# Designing a nanobody against a bacterial nucleotidyltransferase domain-containing protein

Target sequence: MNIINELVKIAKLDKEILALILFGSITRQENLNDSDVDICIILKSREYSAKHLSYKKLKYLKEFNLDIQIFQQLPIYIKKRVMKEGKILFCKDEDEMYKIAFKTMEEFTDFEHIYRDYLKEVAHAG

Starting nanobody sequence: QVQLVESGGGLVQPGRSLRLSCAASGYTYPPIYMAWYRQAPGKQRELVASILLSLLPDYADSVKGRFTISRDNGKNTVYLQMNSLKPEDTAVYYCNVGDSRYWGQGTQVTVSS

A model of the two together, with the target as the first chain:
């Protein structure tokens, strides 16, 4: 509990951070997936290089013994799960958060259509 | 100790309205996603309406324009305003917060002449 509170205090001071989301849980085990996400950092909407995102992630991993991910680095299906299953530790701007959530759901819908079309083609070919 | 408590159901005539409420407790931090599902006898549970945060609602085609989902900001309470009710809306209504492991008892809505 204290480590989450410390993370929140420090993350609130980081001008690039929009929100901190509690996601994933050590209380539920999926034996085939060792990667649990305890904390997801959502950065403000702008262009970030892959190097910048990785550096931001490492900055927080060095200070906190938590499983920390950057939202902007996640695959779309994980982004969708963060939105559906996540709990808000804090959010600095609710309107910006809505825009990110809307874009995520829009992108997931496009992904889902493509994936369903692929599965139909594979089923016909079999 | 997550608990979901639905209320507001009842027996009503077609064309009438009901307002459902759901209190979600046992969460230290507010969920991003809340939703209403329904299950008619002999059918699968289906999504009726969902809301992200407090401002981004989405609806099943069968209820669009008749039902309104809303949420108290900062409270884990979600509402479903159901207008122009039809017999095909008869079901047990459940709320959910994006985790299919946790369901309440639901609240029965019966629309009948």
């Amino acid at each position: 509990m204290n480590i989450i509170n410390e993370l929140v205090k420090i993350a609130k001071l980081d001008k690039e951070i929009l929100a901190l989301i509690l996601f994933g849980s050590i209380t539920r085990q999926e034996n085939l997936n060792d990667s649990d996400v305890d904390i997801c950092i959502i950065l403000k909407s702008r262009e970030y290089s892959a190097k910048h995102l990785s550096y931001k992630k490492l900055k927080y991993l060095k200070e906190f013994n938590l499983d920390i991910q950057i939202f902007q680095q996640l695959p779309i299906y994980i982004k969708k799960r963060v939105m559906k299953e996540g709990k808000i530790l804090f959010c600095k701007d609710e309107d910006e958060m809505y825009k990110i959530a809307f874009k995520t759901m829009e992108e997931f819908t496009d992904f889902e259509h493509i994936y369903r079309d692929y599965l139909k083609e594979v089923a016909h070919a079999g | 100790q997550v608990q979901l408590v639905e209320s507001g159901g009842g027996l009503v005539q077609p064309g009438r309205s009901l307002r459902l409420s759901c209190a979600a407790s046992g969460y230290t931090y507010p969920p991003i996603y809340m939703a209403w599902y329904r299950q008619a006898p002999g059918k699968q549970r289906e999504l009726v309406a969902s809301i992200l945060l407090s401002l981004l609602p989405d609806y099943a085609d069968s209820v669009k324009g008749r039902f309104t989902i809303s949420r108290d900001n900062g409270k884990n309470t979600v509402y479903l305003q159901m207008n122009s009710l039809k017999p095909e809306d008869t079901a047990v209504y459940y709320c959910n917060v994006g985790d299919s492991r946790y369901w309440g008892q639901g609240t029965q809505v019966t629309v009948s002449s």

The site on this nucleotidyltransferase domain-containing protein includes strand residues I21, L22 and K87 to L89, helical residues M83 and K84, and a helical face bearing Y98, F102 and M105. The nanobody's CDR1 lies along the strands, CDR2 covers the helical face, and CDR3 sits near the target's R28. Numbering is sequential along each chain and follows no antibody scheme.

Every structure and outcome here comes from computation, with no measured affinity behind it. Each variant carries replacements in the binder and is compared with the working design, the best so far.

## CDR1 and the target's M83 to L89 segment

Variant 1: What happens with I32N, L55F and L56M?

Prediction: The variant is predicted to bind far worse and cannot be placed reliably. Binder I32 normally nestles against the target's I21, M83, G86 and I88, while L55 and L56 touch the target's Y98 and F102. Polar asparagine probably suits that greasy pocket poorly, though the CDR2 replacements may contribute.

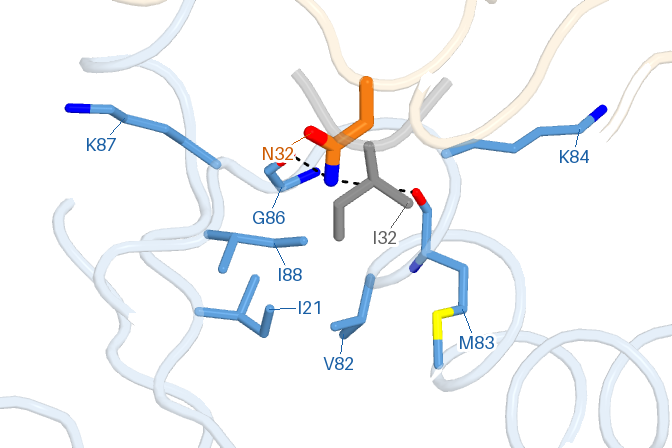
I32N near the target's I21, M83, G86 and I88, with the old side chain gray, the new one orange and target residues blue. These views use one predicted model apiece and draw its polar contacts as dashes; the description keeps to bonds found in a majority of the models.

Variant 2: How do Y33T and L52I affect binding?

Prediction: Predicted affinity rises, and this becomes the working design. Threonine keeps tyrosine's contact with the target's K84 and adds a hydrogen bond to the backbone of M83. Isoleucine still touches the target's M105 and also reaches A101. Binder V97 gains a backbone hydrogen bond to the target's K87. A closer fit is plausible, with the credit shared.

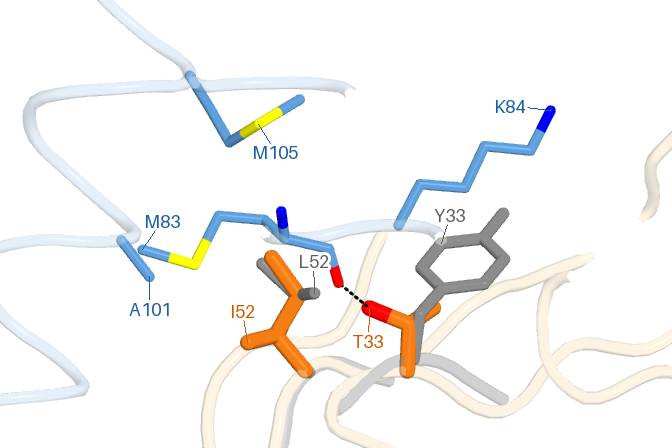
L52I and Y33T beside the target's M83, K84, A101 and M105.

Variant 3: What follows from P31V, T33Y and R101P?

Prediction: This is expected to be a weaker binder. Valine touches the target's K87 as proline did, but tyrosine gives up the hydrogen bond to M83. In CDR3, proline only grazes the target's R28, where arginine had packed, and binder V97 loses its bond to K87. The missing hydrogen bonds may explain the decline.

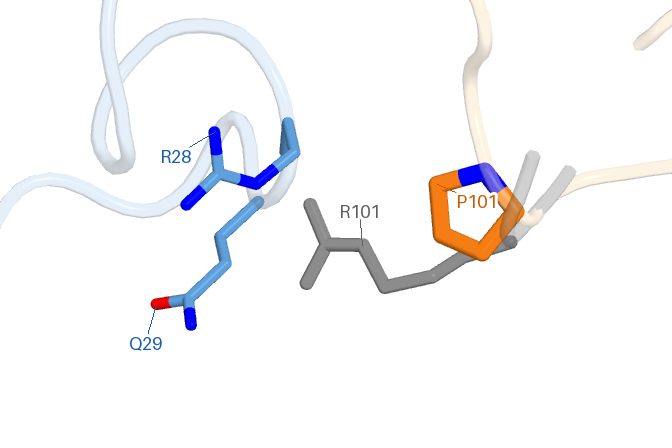
R101P beside the target's R28 and Q29.

Variant 4: How does the pair Y29Q and T33F fare?

Prediction: Predicted affinity falls sharply, and no dependable pose emerges. Glutamine removes the ring that lay on the target's L22 and L89, while phenylalanine has no hydroxyl to bond with the backbone of M83. Either loss could matter.

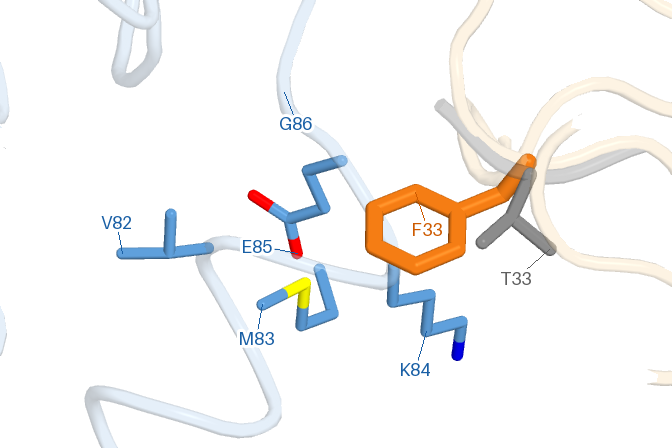
T33F near the target's M83 and K84, overlaid on the earlier design's pose.

Variant 5: What is the effect of I32R with D99W?

Prediction: The pair is predicted to be strongly deleterious, leaving the binding mode uncertain. Arginine brings a long, charged side chain to the pocket lined by the target's I21, M83 and I88, where burial would probably be costly. Binder D99 had only brushed the target's T27, but tryptophan adds considerable bulk there.

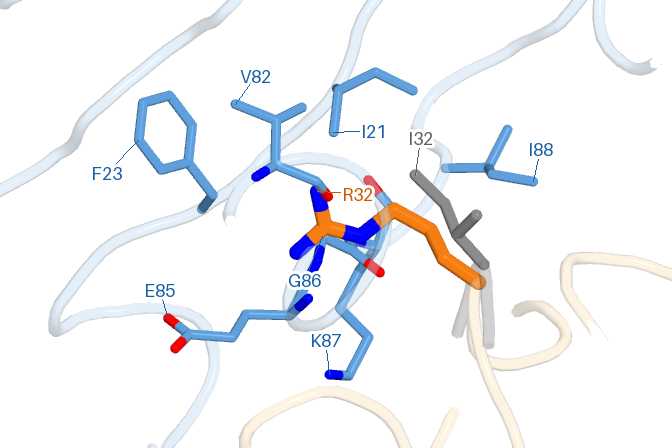
I32R near the target's I21, G86 and I88, overlaid on the earlier design's pose.

## CDR2, the helical face and the neighboring CDR1 contacts

Variant 6: What do S54P, L55I and R101P do together?

Prediction: The variant is predicted to bind better and takes over as the working design. Serine 54 had no lasting contact by this stage, whereas proline rests on the target's Y98, as I55 does. A proline ring stacks well on aromatic side chains and may also stiffen CDR2. Binder P101 packs against the target's R28 without arginine's like charge, and binder Y102 gains contact with the target's Q29.

There are apparent costs: binder D99 nears the target's similarly charged E85, and binder Y29, P31 and V97 lose contacts with the target's L22 or K87. Since R101P also appears in variant 3, its own contribution is unclear.

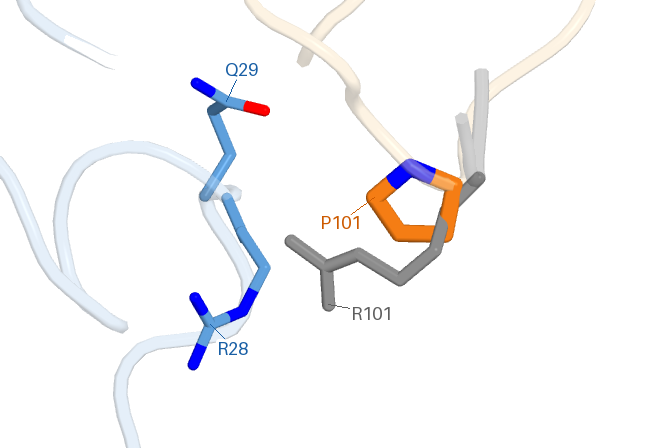
R101P next to the target's R28 and Q29.

Variant 7: What if T33Y, I52L and I55L restore three starting residues?

Prediction: Predicted affinity decreases greatly. Both leucines keep the isoleucines' partners, the target's M83 and M105 for position 52 and Y98 for position 55. Binder Y29 and L56 even gain contacts with the target's L22 and Y98. Tyrosine 33 again forfeits the hydrogen bond to M83, the likeliest cause, although the contacts hardly explain so large a drop.

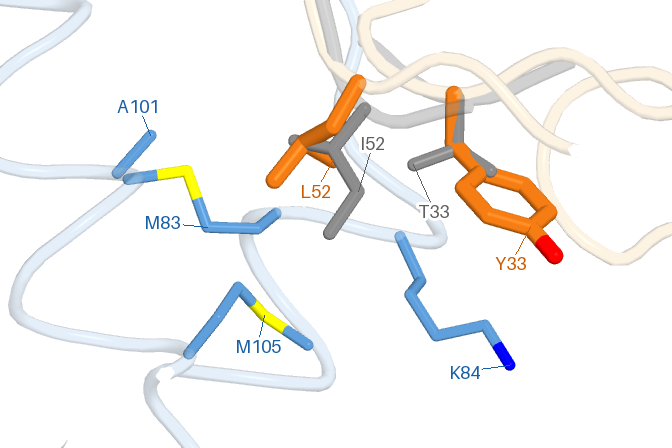
I52L and T33Y beside the target's M83, K84, A101 and M105.

Variant 8: How do Y29F, T33R and L53R fare?

Prediction: A much weaker binder is expected, with no trustworthy pose. Phenylalanine retains the ring that lay on the target's I88 and L89. The arginines look more disruptive: one replaces threonine beside the target's positive K84, and the other replaces a leucine resting on Y98.

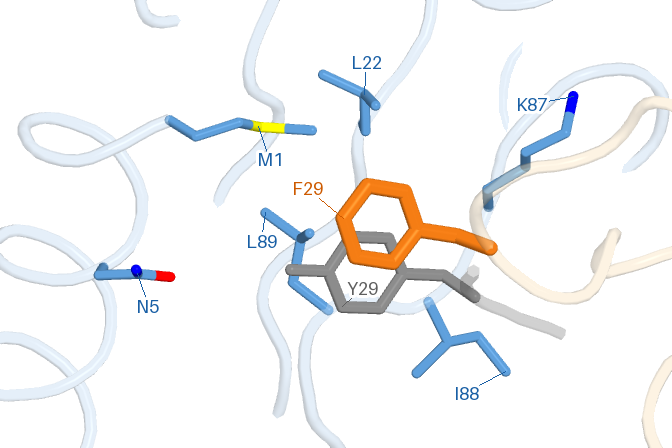
Y29F near the target's L22, I88 and L89.

Variant 9: What comes of P31Q, I32Y and I52Y?

Prediction: Binding is predicted to be far worse, and the complex is poorly defined. Binder P31 had only skimmed the target's G86 and K87. The tyrosines replace compact side chains that both pressed against the target's M83, so crowding is a reasonable inference.

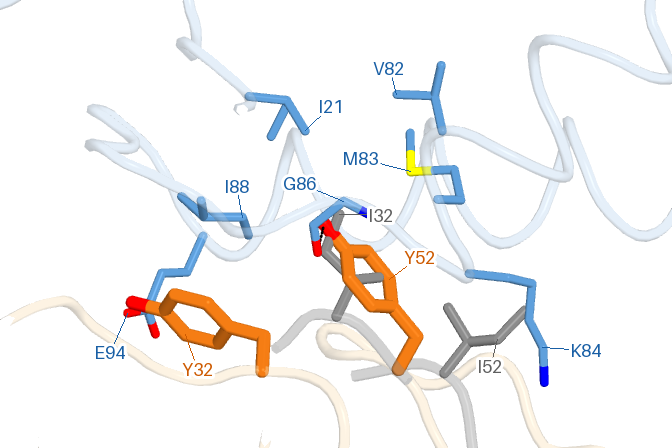
I32Y and I52Y near the target's I21, M83, G86 and I88.

Variant 10: What results from Y29F, L53P and G98D?

Prediction: The combination is predicted to be highly deleterious and yields no reliable placement. Proline may distort CDR2 where leucine met the target's Y98, and aspartate adds negative charge near the target's E85. Y29F removes only a hydroxyl, but neither variant containing it isolates its effect.

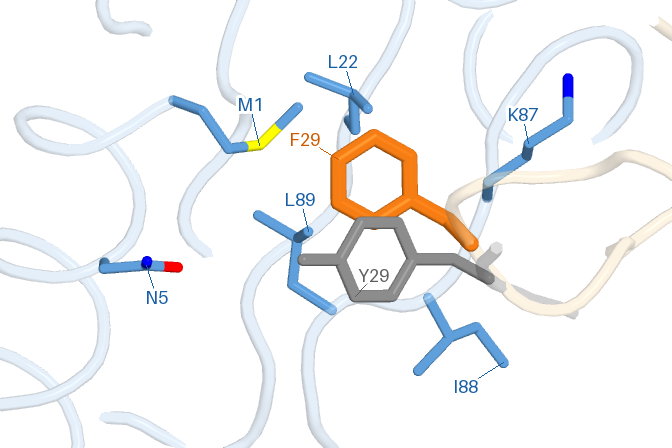
Y29F near the target's L22, I88 and L89, overlaid on the earlier design's pose.

## CDR3 and the backbone contacts along the strand

Variant 11: How does binding respond to Y29D, D99S and S100K?

Prediction: Predicted affinity falls steeply, and the pose is unresolved. Serine removes a charge that lay near the target's E85, and lysine replaces a residue with no persistent contact. Aspartate 29 is the more obvious suspect, since it exchanges an aromatic ring for a charge against the target's hydrophobic I88 and L89.

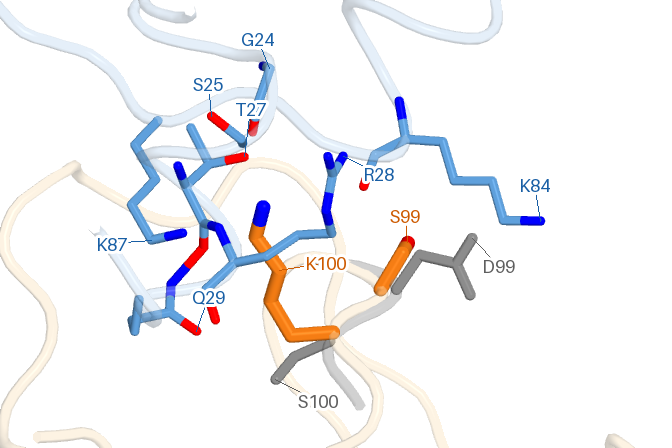
D99S and S100K near the target's T27, R28 and Q29, overlaid on the earlier design's pose.

Variant 12: What happens with P31D and I32S?

Prediction: This variant is expected to be a far weaker binder, without a convincing pose. Serine could in principle keep isoleucine's backbone hydrogen bond to the target's G86, but it is probably too small and polar to fill the pocket. Losing proline 31 may also loosen CDR1.

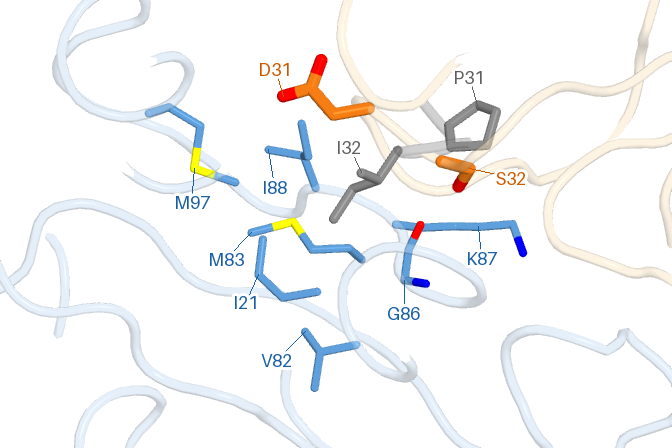
I32S and P31D near the target's I21, M83, G86 and K87, overlaid on the earlier design's pose.

Variant 13: What is the effect of P30G, T33V and Y102E?

Prediction: Predicted affinity decreases markedly, and the binder's position becomes uncertain. Glycine adds flexibility where the backbone pairs with the target's I88. Valine has threonine's shape but lacks the hydroxyl for bonding to M83, and glutamate removes the ring resting on the target's Q29. Any of these could contribute.

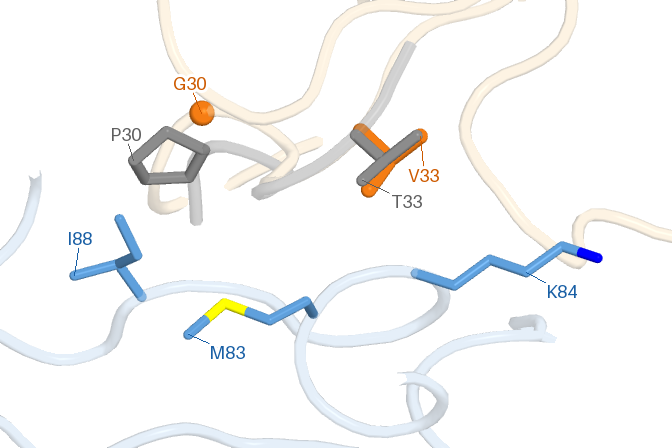
T33V and P30G near the target's M83, K84 and I88, overlaid on the earlier design's pose.

Variant 14: How do L53I, G98L and D99I fare?

Prediction: The variant is predicted to bind much worse and has no well-supported pose. L53I changes only the branching of a side chain on the target's Y98. The other replacements put hydrophobic bulk beside the target's charged K84 and E85, where binder G98 may have allowed a close approach.

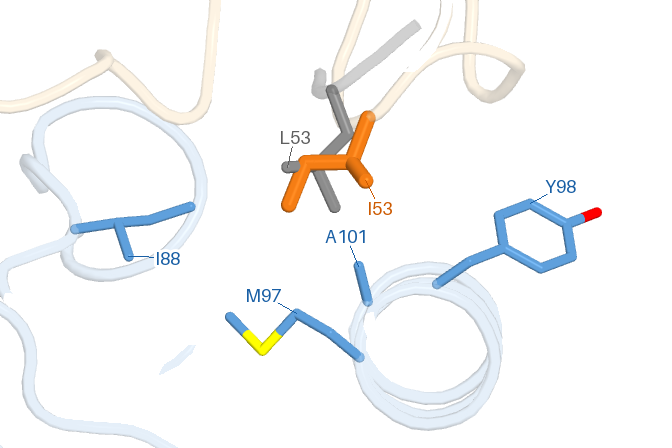
L53I near the target's M97, Y98 and A101.

Variant 15: What follows from P30V, I52F and P54M?

Prediction: These replacements are predicted to be severely deleterious, and no credible complex forms in the model. Phenylalanine may be too large against the target's M83 and M105. Removing both prolines could also relax the loops at the backbone bond to the target's I88 and the contact with Y98.

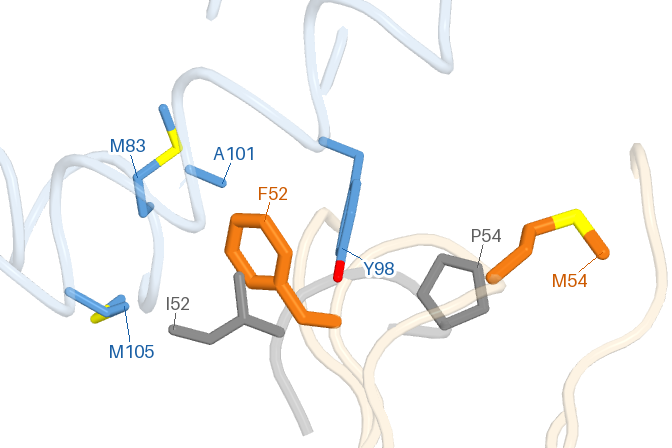
I52F and P54M near the target's M83, Y98, A101 and M105.

Variant 16: What do G98Q, P101Q and Y102N do in CDR3?

Prediction: Predicted affinity falls a long way. Binder Q98 and I52 gain contact with the target's K84, but Q101 leaves R28, and both Q101 and N102 merely brush the target's Q29. The proline and tyrosine rings seem to provide packing that these polar amides do not.

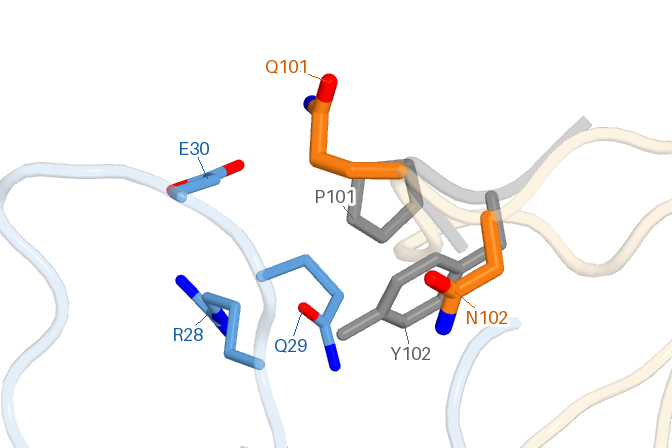
Y102N and P101Q beside the target's R28, Q29 and E30.

## The edges of CDR1 and CDR2

Variant 17: How does binding respond to P30E and D99N?

Prediction: The pair is predicted to be neutral, so the working design stays. Glutamate keeps the backbone hydrogen bond to the target's I88, which needs no particular side chain. Asparagine removes the like charge near the target's E85 and makes only glancing contact there. That repulsion may be minor, or the two effects may cancel.

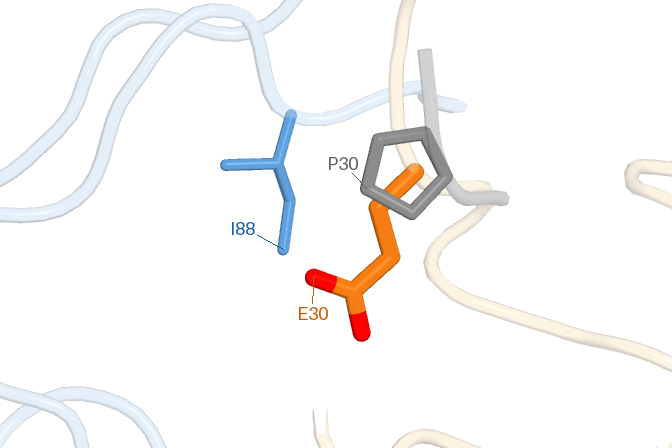
P30E beside the target's I88.

Variant 18: What comes of T33V with L53Y?

Prediction: The variant is expected to be a weaker binder, and it sits differently on the target. Valine loses the hydrogen bond and instead packs against the target's M83, Y115 and Y118. Tyrosine leaves the target's Y98 for I88, C91 and M97, and hydrogen-bonds to E94. Binder P54 moves to the target's E94 and M97, P30 gains packing on I88, and P101 loses R28. The new contacts apparently fail to repay those lost.

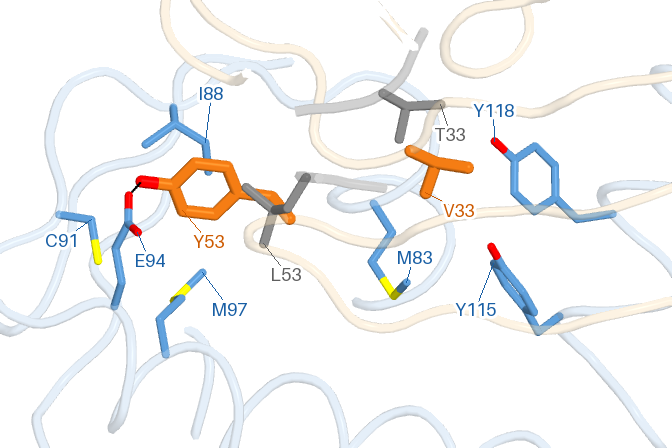
L53Y and T33V among the target's M83, I88, C91, E94, M97, Y115 and Y118.

## The whole interface

The best design is variant 6, which carries Y33T, L52I, S54P, L55I and R101P. It is predicted to bind far better than the starting nanobody, and its modelled interface is well defined.

Final sequence: QVQLVESGGGLVQPGRSLRLSCAASGYTYPPITMAWYRQAPGKQRELVASIILPILPDYADSVKGRFTISRDNGKNTVYLQMNSLKPEDTAVYYCNVGDSPYWGQGTQVTVSS

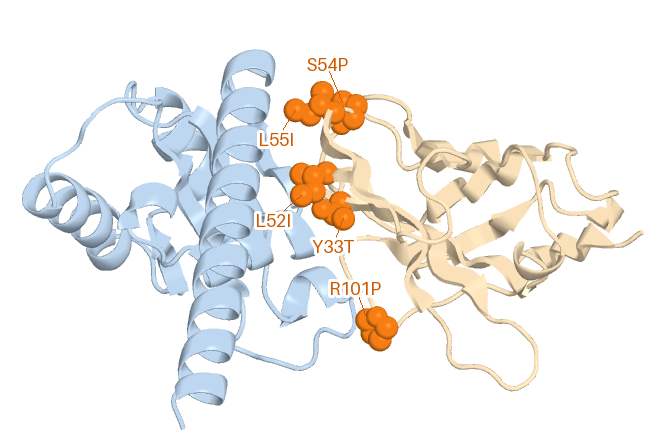
The final complex, with the target pale blue, the binder pale orange and side chains that differ from the start as orange spheres.

## What this target wants from a binder

The predictions favor a CDR1 whose backbone pairs with the target's G86 and I88 through binder positions 32 and 30, the latter accepting proline or glutamate. They favor isoleucine at 32 in the hydrophobic pocket, threonine at 33 to hydrogen-bond with the target's M83, and tyrosine at 29 over I88 and L89. Binder Y27 adds packing on the target's K87.

In CDR2, they favor compact nonpolar side chains: I52 against the target's M83 and M105, L53, P54 and I55 around Y98, and L56 on A101 and F102. In CDR3, they favor glycine at 98, with binder P101 and Y102 resting on the target's R28 and Q29.

Because replacements always come in groups, these preferences are inferences. The predictions argue against polar or charged residues at binder position 32, losing threonine at 33 or the ring at 29, aromatic bulk at 32 or 52, and added bulk at 98.